# Designing a minibinder against Vibrio RlmG

The target is the 23S rRNA (guanine-N2)-methyltransferase RlmG from Vibrio, possibly a single domain of the full protein.

Target sequence: MGARFILEHISALDANGKDVVDLGCGNGVLSLKLKKTFPQARITAVDESYMATASAKNNFEINQLPDSDCQFITNNCLDGFGVESQDLVVCNPPFHQQQAVTDHIAWQMFCDAKHVLRSQGELMVIGNRHLGYDKKLARLFGKHNVKRVASNAKFVILQATK

The site combines a loop running from Asn75 to Val83 with a helical surface that includes His104, Trp107, Gln108, Cys111, Asp112 and His115. Arg139 and Leu140 lie at its margin. The starting binder, 85 residues long, faces it mainly with a β-sheet.

Starting binder sequence: DDDLSEEDEREVKRLLRKYLREEGYEINYIEKPVVISGMIFAAITVKNYIFKVFVEIKPGMTIEDQSRALAKELIEKVREHERRQ

Here is the predicted structure of the unmutated complex.
């Protein structure tokens, strides 16, 4: 996907003292970088795969990162999460060869992010530049609240503000 | 990715509120329902928690049919969430 690309831009997030969700966390690479860069971030790493969230928790332990203020949750996106409970959501939506599946997953992730974010909270998305994520984010957050943070030949980083 | 008409959007929202209220649940907020790749999507908040669902639109389904199918799955998710509380 594009995890390496977003890692180059992580310092712009200023996550210390904030409630942060790593949505679709996989093995926890984004969460690890966030916690190393911002030791006072309270990170919730979420993935639908128990193996992924278990791996993320183990990777914190292996890297000797404190996790007393972190959570690792296996869940269908953010179903049942509290509204306006988070300051920042970082999302690297999974790719699926069937585009309809990719579109449904991304839409769910972005919709859930919008609702769990507090006012002025931010969603940062990394994805393939051809997947139309900018249009999905504009439909959910409003066109004037979405900006392109960075792009390269394959990927784009988008930021939506609630 | 065709959006519902404004009339259909209002009807989906109205029916979702009705069906959830019949089961004792008050919807705090309903996101604008959308159709993506033959699936209708609804997202709601109940007691300040978010729940969402995609439902396949089968031939002949009316807006009422779609709304009832959405509500059935959403009610199940809300009930499951309550059991975990």
């Amino acid at each position: 996907m594009g995890a390496r690309f977003i890692l180059e831009h992580i310092s712009a997030l200023d996550a210390n003292g904030k409630d942060v969700v790593d949505l679709g966390c996989g093995n926890g690479v984004l969460s690890l970088k966030l916690k190393k860069t911002f030791p006072q971030a309270r990170i919730t790493a979420v993935d639908e795969s128990y193996m992924a969230t278990a791996s993320a928790k183990n990777n914190f332990e292996i890297n000797q990162l404190p996790d007393s203020d972190c959570q690792f949750i296996t869940n269908n996106c953010l179903d049942g999460f509290g509204v306006e409970s988070q300051d920042l959501v970082v999302c690297n939506p999974p790719f699926h060869q069937q585009q309809a599946v990719t579109d449904h997953i991304a839409w769910q992730m972005f919709c859930d992010a919008k609702h769990v974010l507090r006012s002025q909270g931010e969603l940062m998305v990394i994805g393939n530049r051809h997947l139309g994520y900018d249009k999905k984010l504009a439909r959910l957050f409003g066109k004037h609240n979405v900006k392109r943070v960075a792009s390269n030949a394959k990927f784009v980083i988008l930021q939506a503000t609630k | 990715d065709d959006d519902l008409s404004e009339e259909d959007e209002r009807e989906v929202k109205r029916l979702l509120r009705k069906y959830l209220r019949e089961e004792g649940y008050e919807i705090n907020y309903i996101e604008k329902p959308v159709v993506i790749s033959g699936m209708i999507f609804a997202a709601i908040t109940v007691k300040n928690y978010i729940f969402k669902v995609f439902v396949e639109i089968k031939p002949g389904m009316t807006i009422e049919d779609q709304s009832r199918a959405l509500a059935k799955e959403l009610i199940e998710k809300v009930r499951e969430h309550e059991r975990r509380q």

All structures and binding effects described here come from computation, not from experiment. Each trial makes one substitution in the current lead, meaning the best design so far, and is compared with it.

## The target's acidic residues and His115

In trial 1, the binder carrying Lys52Arg is predicted to bind far more weakly than the current lead, the starting design. Lys52, on the binder's fourth strand, forms salt bridges with the target's Asp79 and Asp112, hydrogen-bonds to the backbone of Asn76 and rests against Cys77 and Gln108. The arginine variant cannot be placed on the target with confidence. Since the positive charge is preserved, the likely problem is fitting a broad guanidinium group where a compact amine sat.

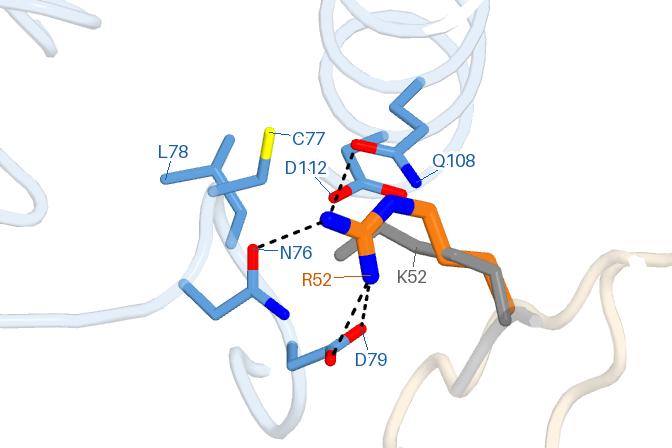
Lys52Arg near the target's Asn76, Asp79 and Asp112, with the old side chain in gray, the new one in orange and target residues in blue. The close-ups each come from a single predicted structure, whose polar contacts are dashed; the text counts only contacts that most of the models share.

Introducing Ile50Met in trial 2 is expected to leave binding about the same. Ile50, on the same strand, pairs its backbone with the target's Gly80 and Phe81 and lays its side chain against Asp112 and His115. Methionine keeps all of this and reaches the target's Leu78, while the binder's Glu31 loses touch with Leu140. The position seems to have room for another nonpolar shape, but the lead keeps isoleucine.

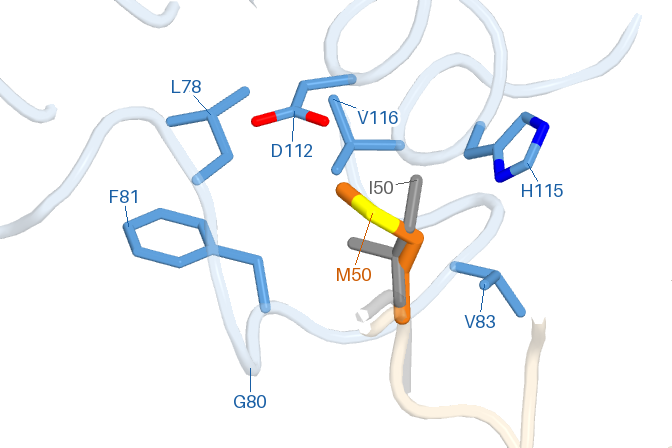
Ile50Met among the target's Leu78, Gly80, Phe81, Asp112 and His115.

With Tyr29Gly in trial 3, predicted binding comes out about equal to that of the current lead. Tyr29, on the binder's first strand, leans on the target's His115. Glycine makes no lasting contact, and the binder's Ile50 picks up one with Leu78. The ring appears dispensable, perhaps because the binder's Glu31 and Ile50 also engage His115. The lead is unchanged.

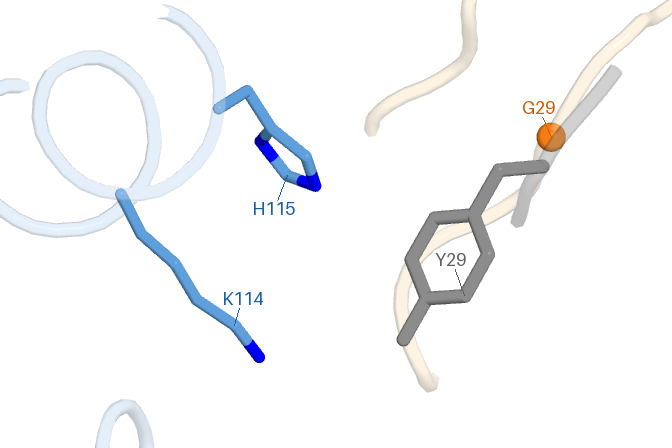
Tyr29Gly beside the target's Lys114 and His115.

The binder carrying Lys77Tyr, in trial 4, falls far below the current lead in predicted binding. Lys77 reaches from the binder's second helix to form another salt bridge with the target's Asp79. With tyrosine, no reliable complex emerges. A neutral ring cannot replace that charge pairing, which suggests that Asp79 is best met by both lysines.

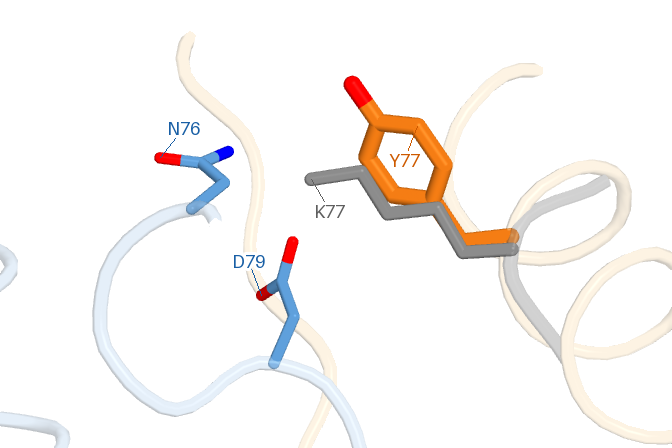
Lys77Tyr near the target's Asn76 and Asp79.

Introducing Lys52Glu in trial 5 is predicted to lower binding sharply. The binder loses the lysine that bridges the target's Asp79 and Asp112, and its placement becomes uncertain. A carboxylate between two aspartates would be repelled, and it cannot donate a hydrogen bond to the backbone of Asn76. Together with the arginine result, this points to a need for both positive charge and a close fit.

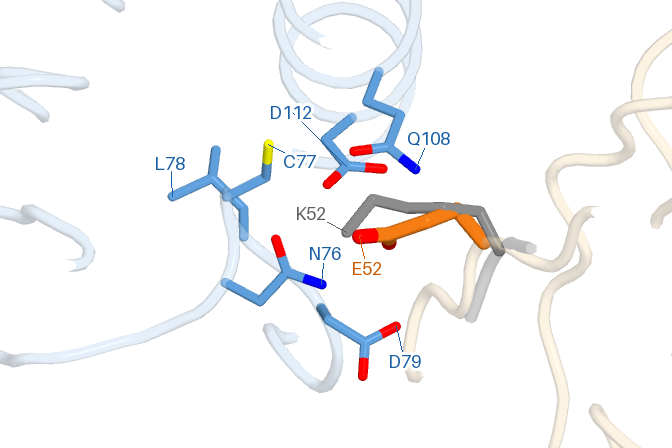
Lys52Glu alongside the target's Asn76, Asp79, Gln108 and Asp112.

## Where the sheet meets the target's loop

With Tyr49Lys in trial 6, predicted binding comes out stronger, and this variant becomes the current lead. Tyr49, on the binder's fourth strand, lies over the target's Gly80, Phe81 and Gly82, whereas lysine touches only the first two. The binder also loses the contact from Glu31 to the target's Leu140 and the hydrogen bond from His81 to the backbone of Gly80. These losses do not explain the gain. Added positive charge may suit a loop containing Asp79, although no new salt bridge appears.

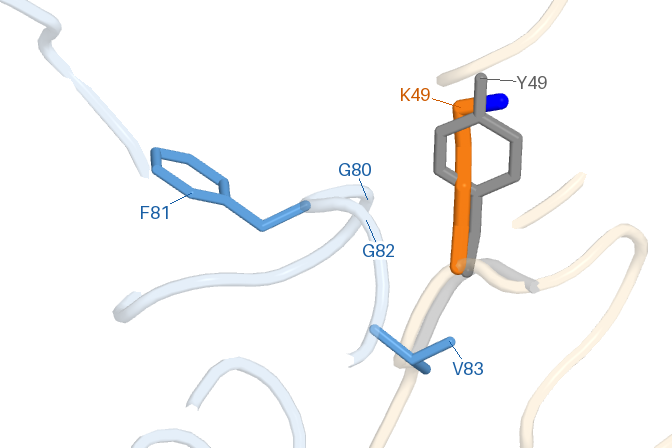
Tyr49Lys against the target's loop from Gly80 to Val83.

In trial 7, the binder carrying Ile50Lys is predicted to bind far less well than the current lead. Here Ile50 sits against the target's His115 and maintains its backbone bonds to Gly80 and Phe81. The lysine variant has no convincing position on the target. Although the target's Asp112 is nearby, the cost of burying a charge in this partly nonpolar space probably outweighs any attraction.

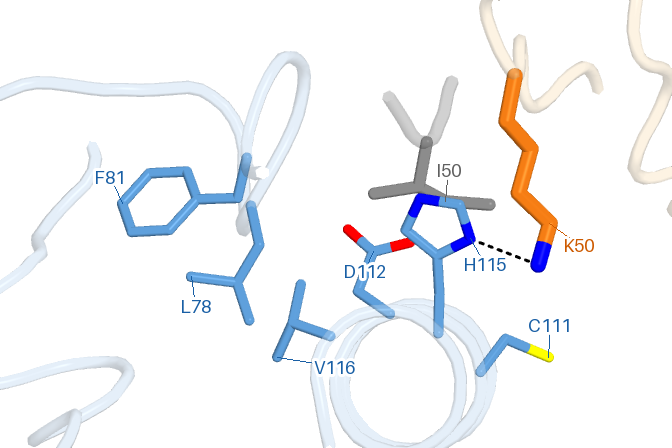
Ile50Lys near the target's Leu78, Phe81, Asp112 and His115.

Introducing Ala43Leu in trial 8 is expected to weaken binding greatly. Ala43, on the binder's third strand, only grazes the target's Cys111, while leucine presses against both Cys111 and His115. Around it, the binder's Ile50 trades His115 for Val116, Asn48 stops packing against Val83, and Lys52 stops packing against Asp79. The extra bulk seems to push the sheet out of its preferred seating, so filling an apparent gap costs contacts elsewhere.

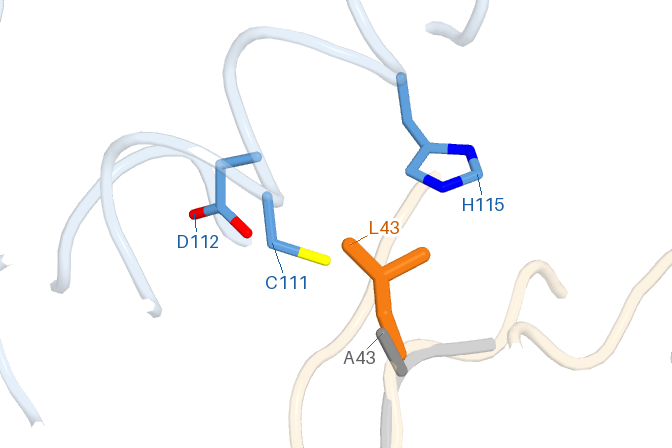
Ala43Leu facing the target's Cys111, Asp112 and His115.

With Ile50Asn in trial 9, modelled binding comes out far weaker than for the current lead. Isoleucine supplies backbone pairing with the target's loop and a nonpolar surface against His115; with asparagine, the binding arrangement is unresolved. Asparagine is neutral, so charge alone cannot account for the losses at this position. As methionine is tolerated, hydrophobicity is the likelier requirement.

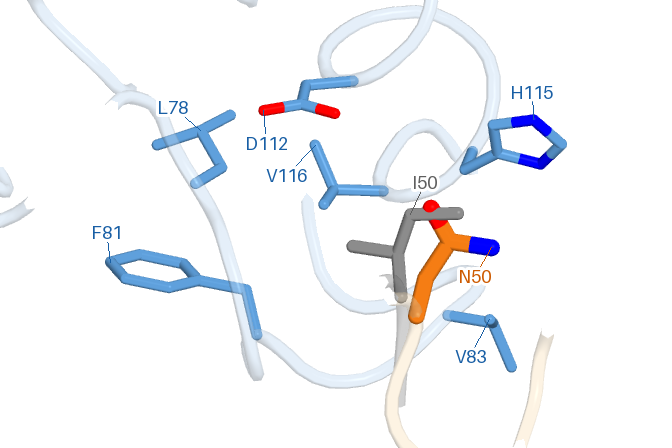
Ile50Asn surrounded by the target's Leu78, Phe81, His115 and Val116.

## The helical face around His104 and Trp107

The binder carrying Met39Leu, in trial 10, lags far behind the current lead in predicted binding. Both side chains contact the target's His104 from the binder's third strand. With leucine, however, the binder's Ile36 loses its backbone hydrogen bond to His104, while Glu31 gains a contact with Cys111. A branched side chain may disturb the histidine's setting in a way that flexible methionine does not.

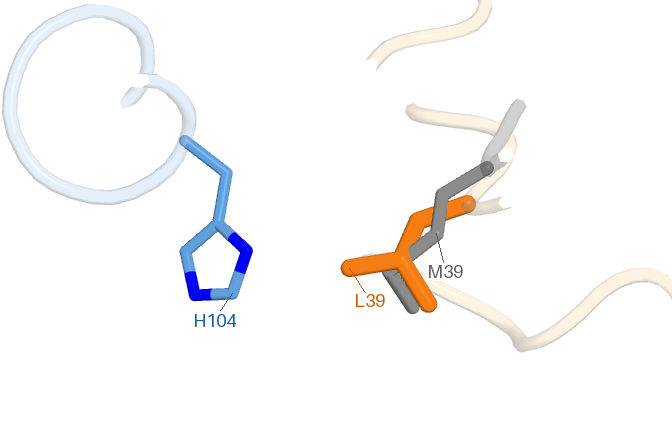
Met39Leu next to the target's His104.

Introducing Phe41Gln in trial 11 is predicted to cause a large drop in binding. Phe41, also on the third strand, covers the target's Trp107, Gln108 and Cys111. The glutamine variant yields no dependable model of the complex. A polar amide is probably a poor replacement for a broad ring in the hydrophobic center of the interface.

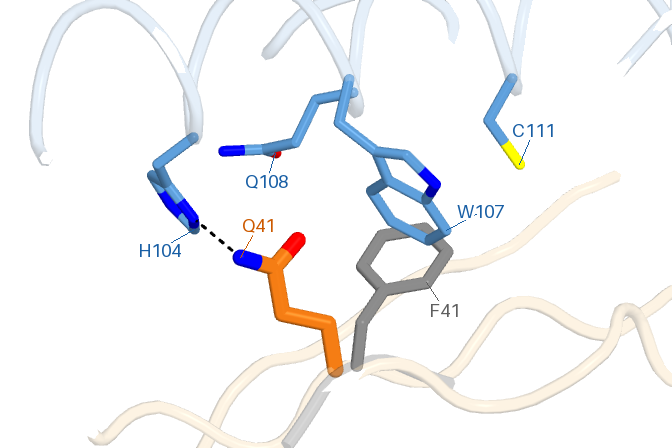
Phe41Gln opposite the target's His104, Trp107, Gln108 and Cys111.

With Ser37His in trial 12, computed binding comes out stronger than for the current lead, and the substitution is carried forward alongside Tyr49Lys. Ser37, in a binder loop, touches only the target's Ala100. Histidine keeps that contact, extends to Asp103 and hydrogen-bonds to it. The gain plausibly comes from a longer side chain reaching a polar partner at the rim.

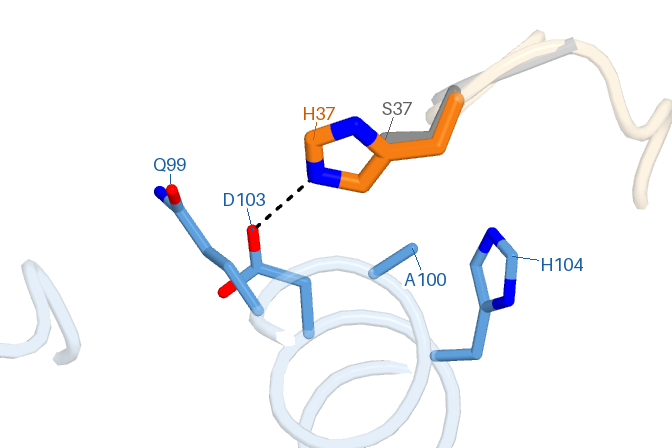
Ser37His by the target's Gln99, Ala100, Asp103 and His104.

## The fourth strand and the adjoining helix

Trial 13 applies Ile50Lys to the updated lead, and the binder carrying it is again predicted to bind far more weakly. Ile50 now contacts the target's Leu78, Asp112 and His115, in addition to its backbone pairing. Lysine once more leaves the complex poorly defined. The added bond at the rim does not appear to offset a charge in this sheltered position.

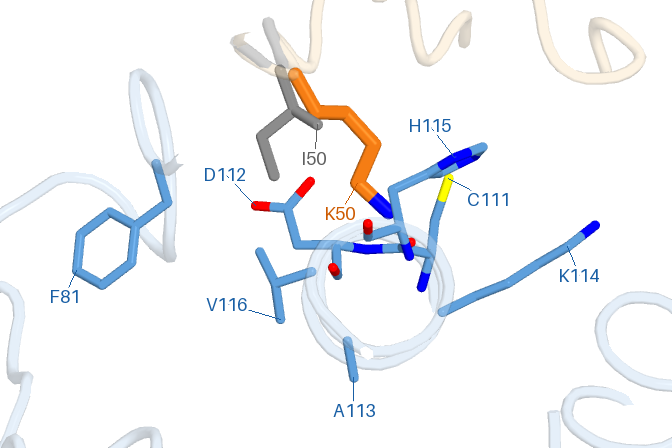
Ile50Lys, with the variant laid onto the earlier design's pose, near the target's Phe81, Asp112, His115 and Val116.

Introducing Lys52Tyr in trial 14 is expected to reduce binding severely. In this lead, Lys52 has both salt bridges, its bond to the target's Asn76 and a backbone hydrogen bond with Asp79. No trustworthy placement is found for the tyrosine variant. A bulky, neutral ring offers neither the charge nor the slim shape that this position seems to require.

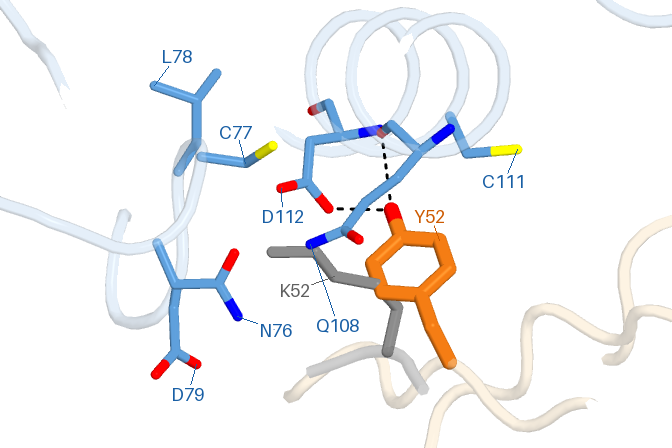
Lys52Tyr amid the target's Asn76, Cys77, Asp79, Gln108 and Asp112.

With Val53Gln in trial 15, predicted binding comes out stronger, making this variant the current lead. Neither valine nor glutamine has a persistent target contact from this spot on the binder's fourth strand. Elsewhere, the binder's Lys77 adds packing against Asp79, and Ile50 gives up contacts with Leu78 and Asp112. The effect is presumably indirect, perhaps through the way the binder's helix sits on its sheet, but the contacts do not establish a cause.

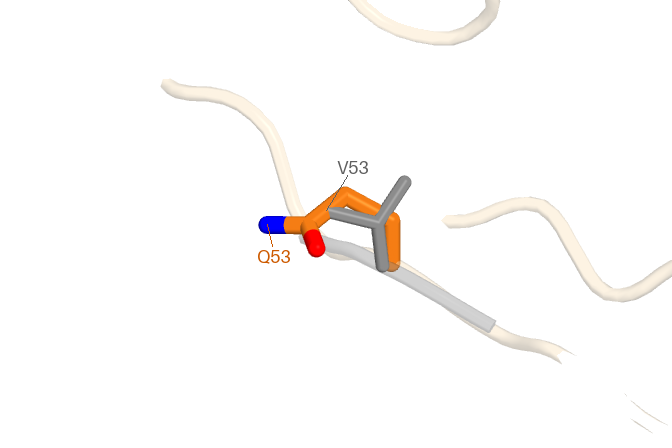
Val53Gln on the binder, with no target residue close enough to be drawn.

In trial 16, the binder carrying Lys77Gly is predicted to fall well short of the current lead. Lys77 both packs against the target's Asp79 and forms a salt bridge with it. Glycine can do neither, and the binder's position becomes uncertain. Glycine may also destabilize the helix, but the similar result with tyrosine points to the missing charge as a shared cause.

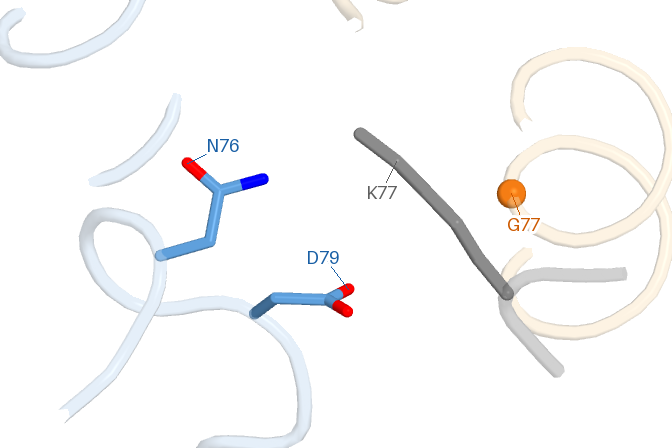
Lys77Gly close to the target's Asn76 and Asp79.

## The resulting interface

The best design overall combines Ser37His, Tyr49Lys and Val53Gln. It is predicted to bind far better than the starting binder, and its interface is modelled with confidence.

Final binder sequence: DDDLSEEDEREVKRLLRKYLREEGYEINYIEKPVVIHGMIFAAITVKNKIFKQFVEIKPGMTIEDQSRALAKELIEKVREHERRQ

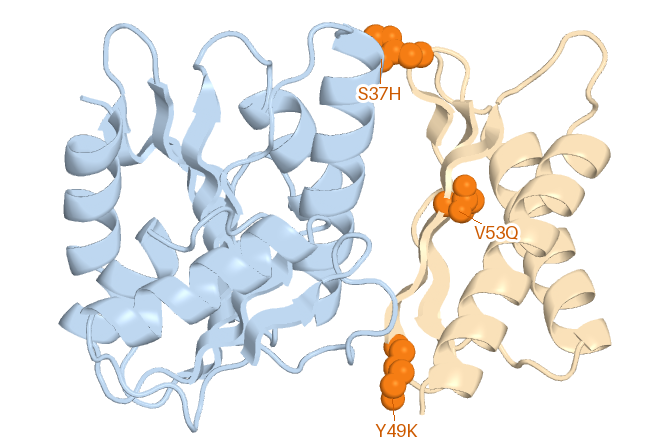
The final complex, with the target in pale blue, the binder in pale orange and the side chains that differ from the start as orange spheres.

The predictions favor a binder that meets the target's acidic residues with lysines: Lys52 between Asp79 and Asp112, and Lys77 on Asp79. Even arginine is disfavored at 52. Binder position 50 needs a nonpolar side chain, isoleucine or methionine, with its backbone paired to the target's Gly80 and Phe81. On the helical face, the models prefer Phe41 over the target's Trp107, flexible Met39 against His104 and small Ala43 opposite Cys111.

The predicted gains lie around this core, with binder histidine at 37 bonding to the target's Asp103, lysine at 49 and glutamine at 53, while the ring of Tyr29 appears optional. The changes to avoid are replacing Lys52 or Lys77, putting polar side chains at 41 or 50, and introducing leucine at 39 or 43.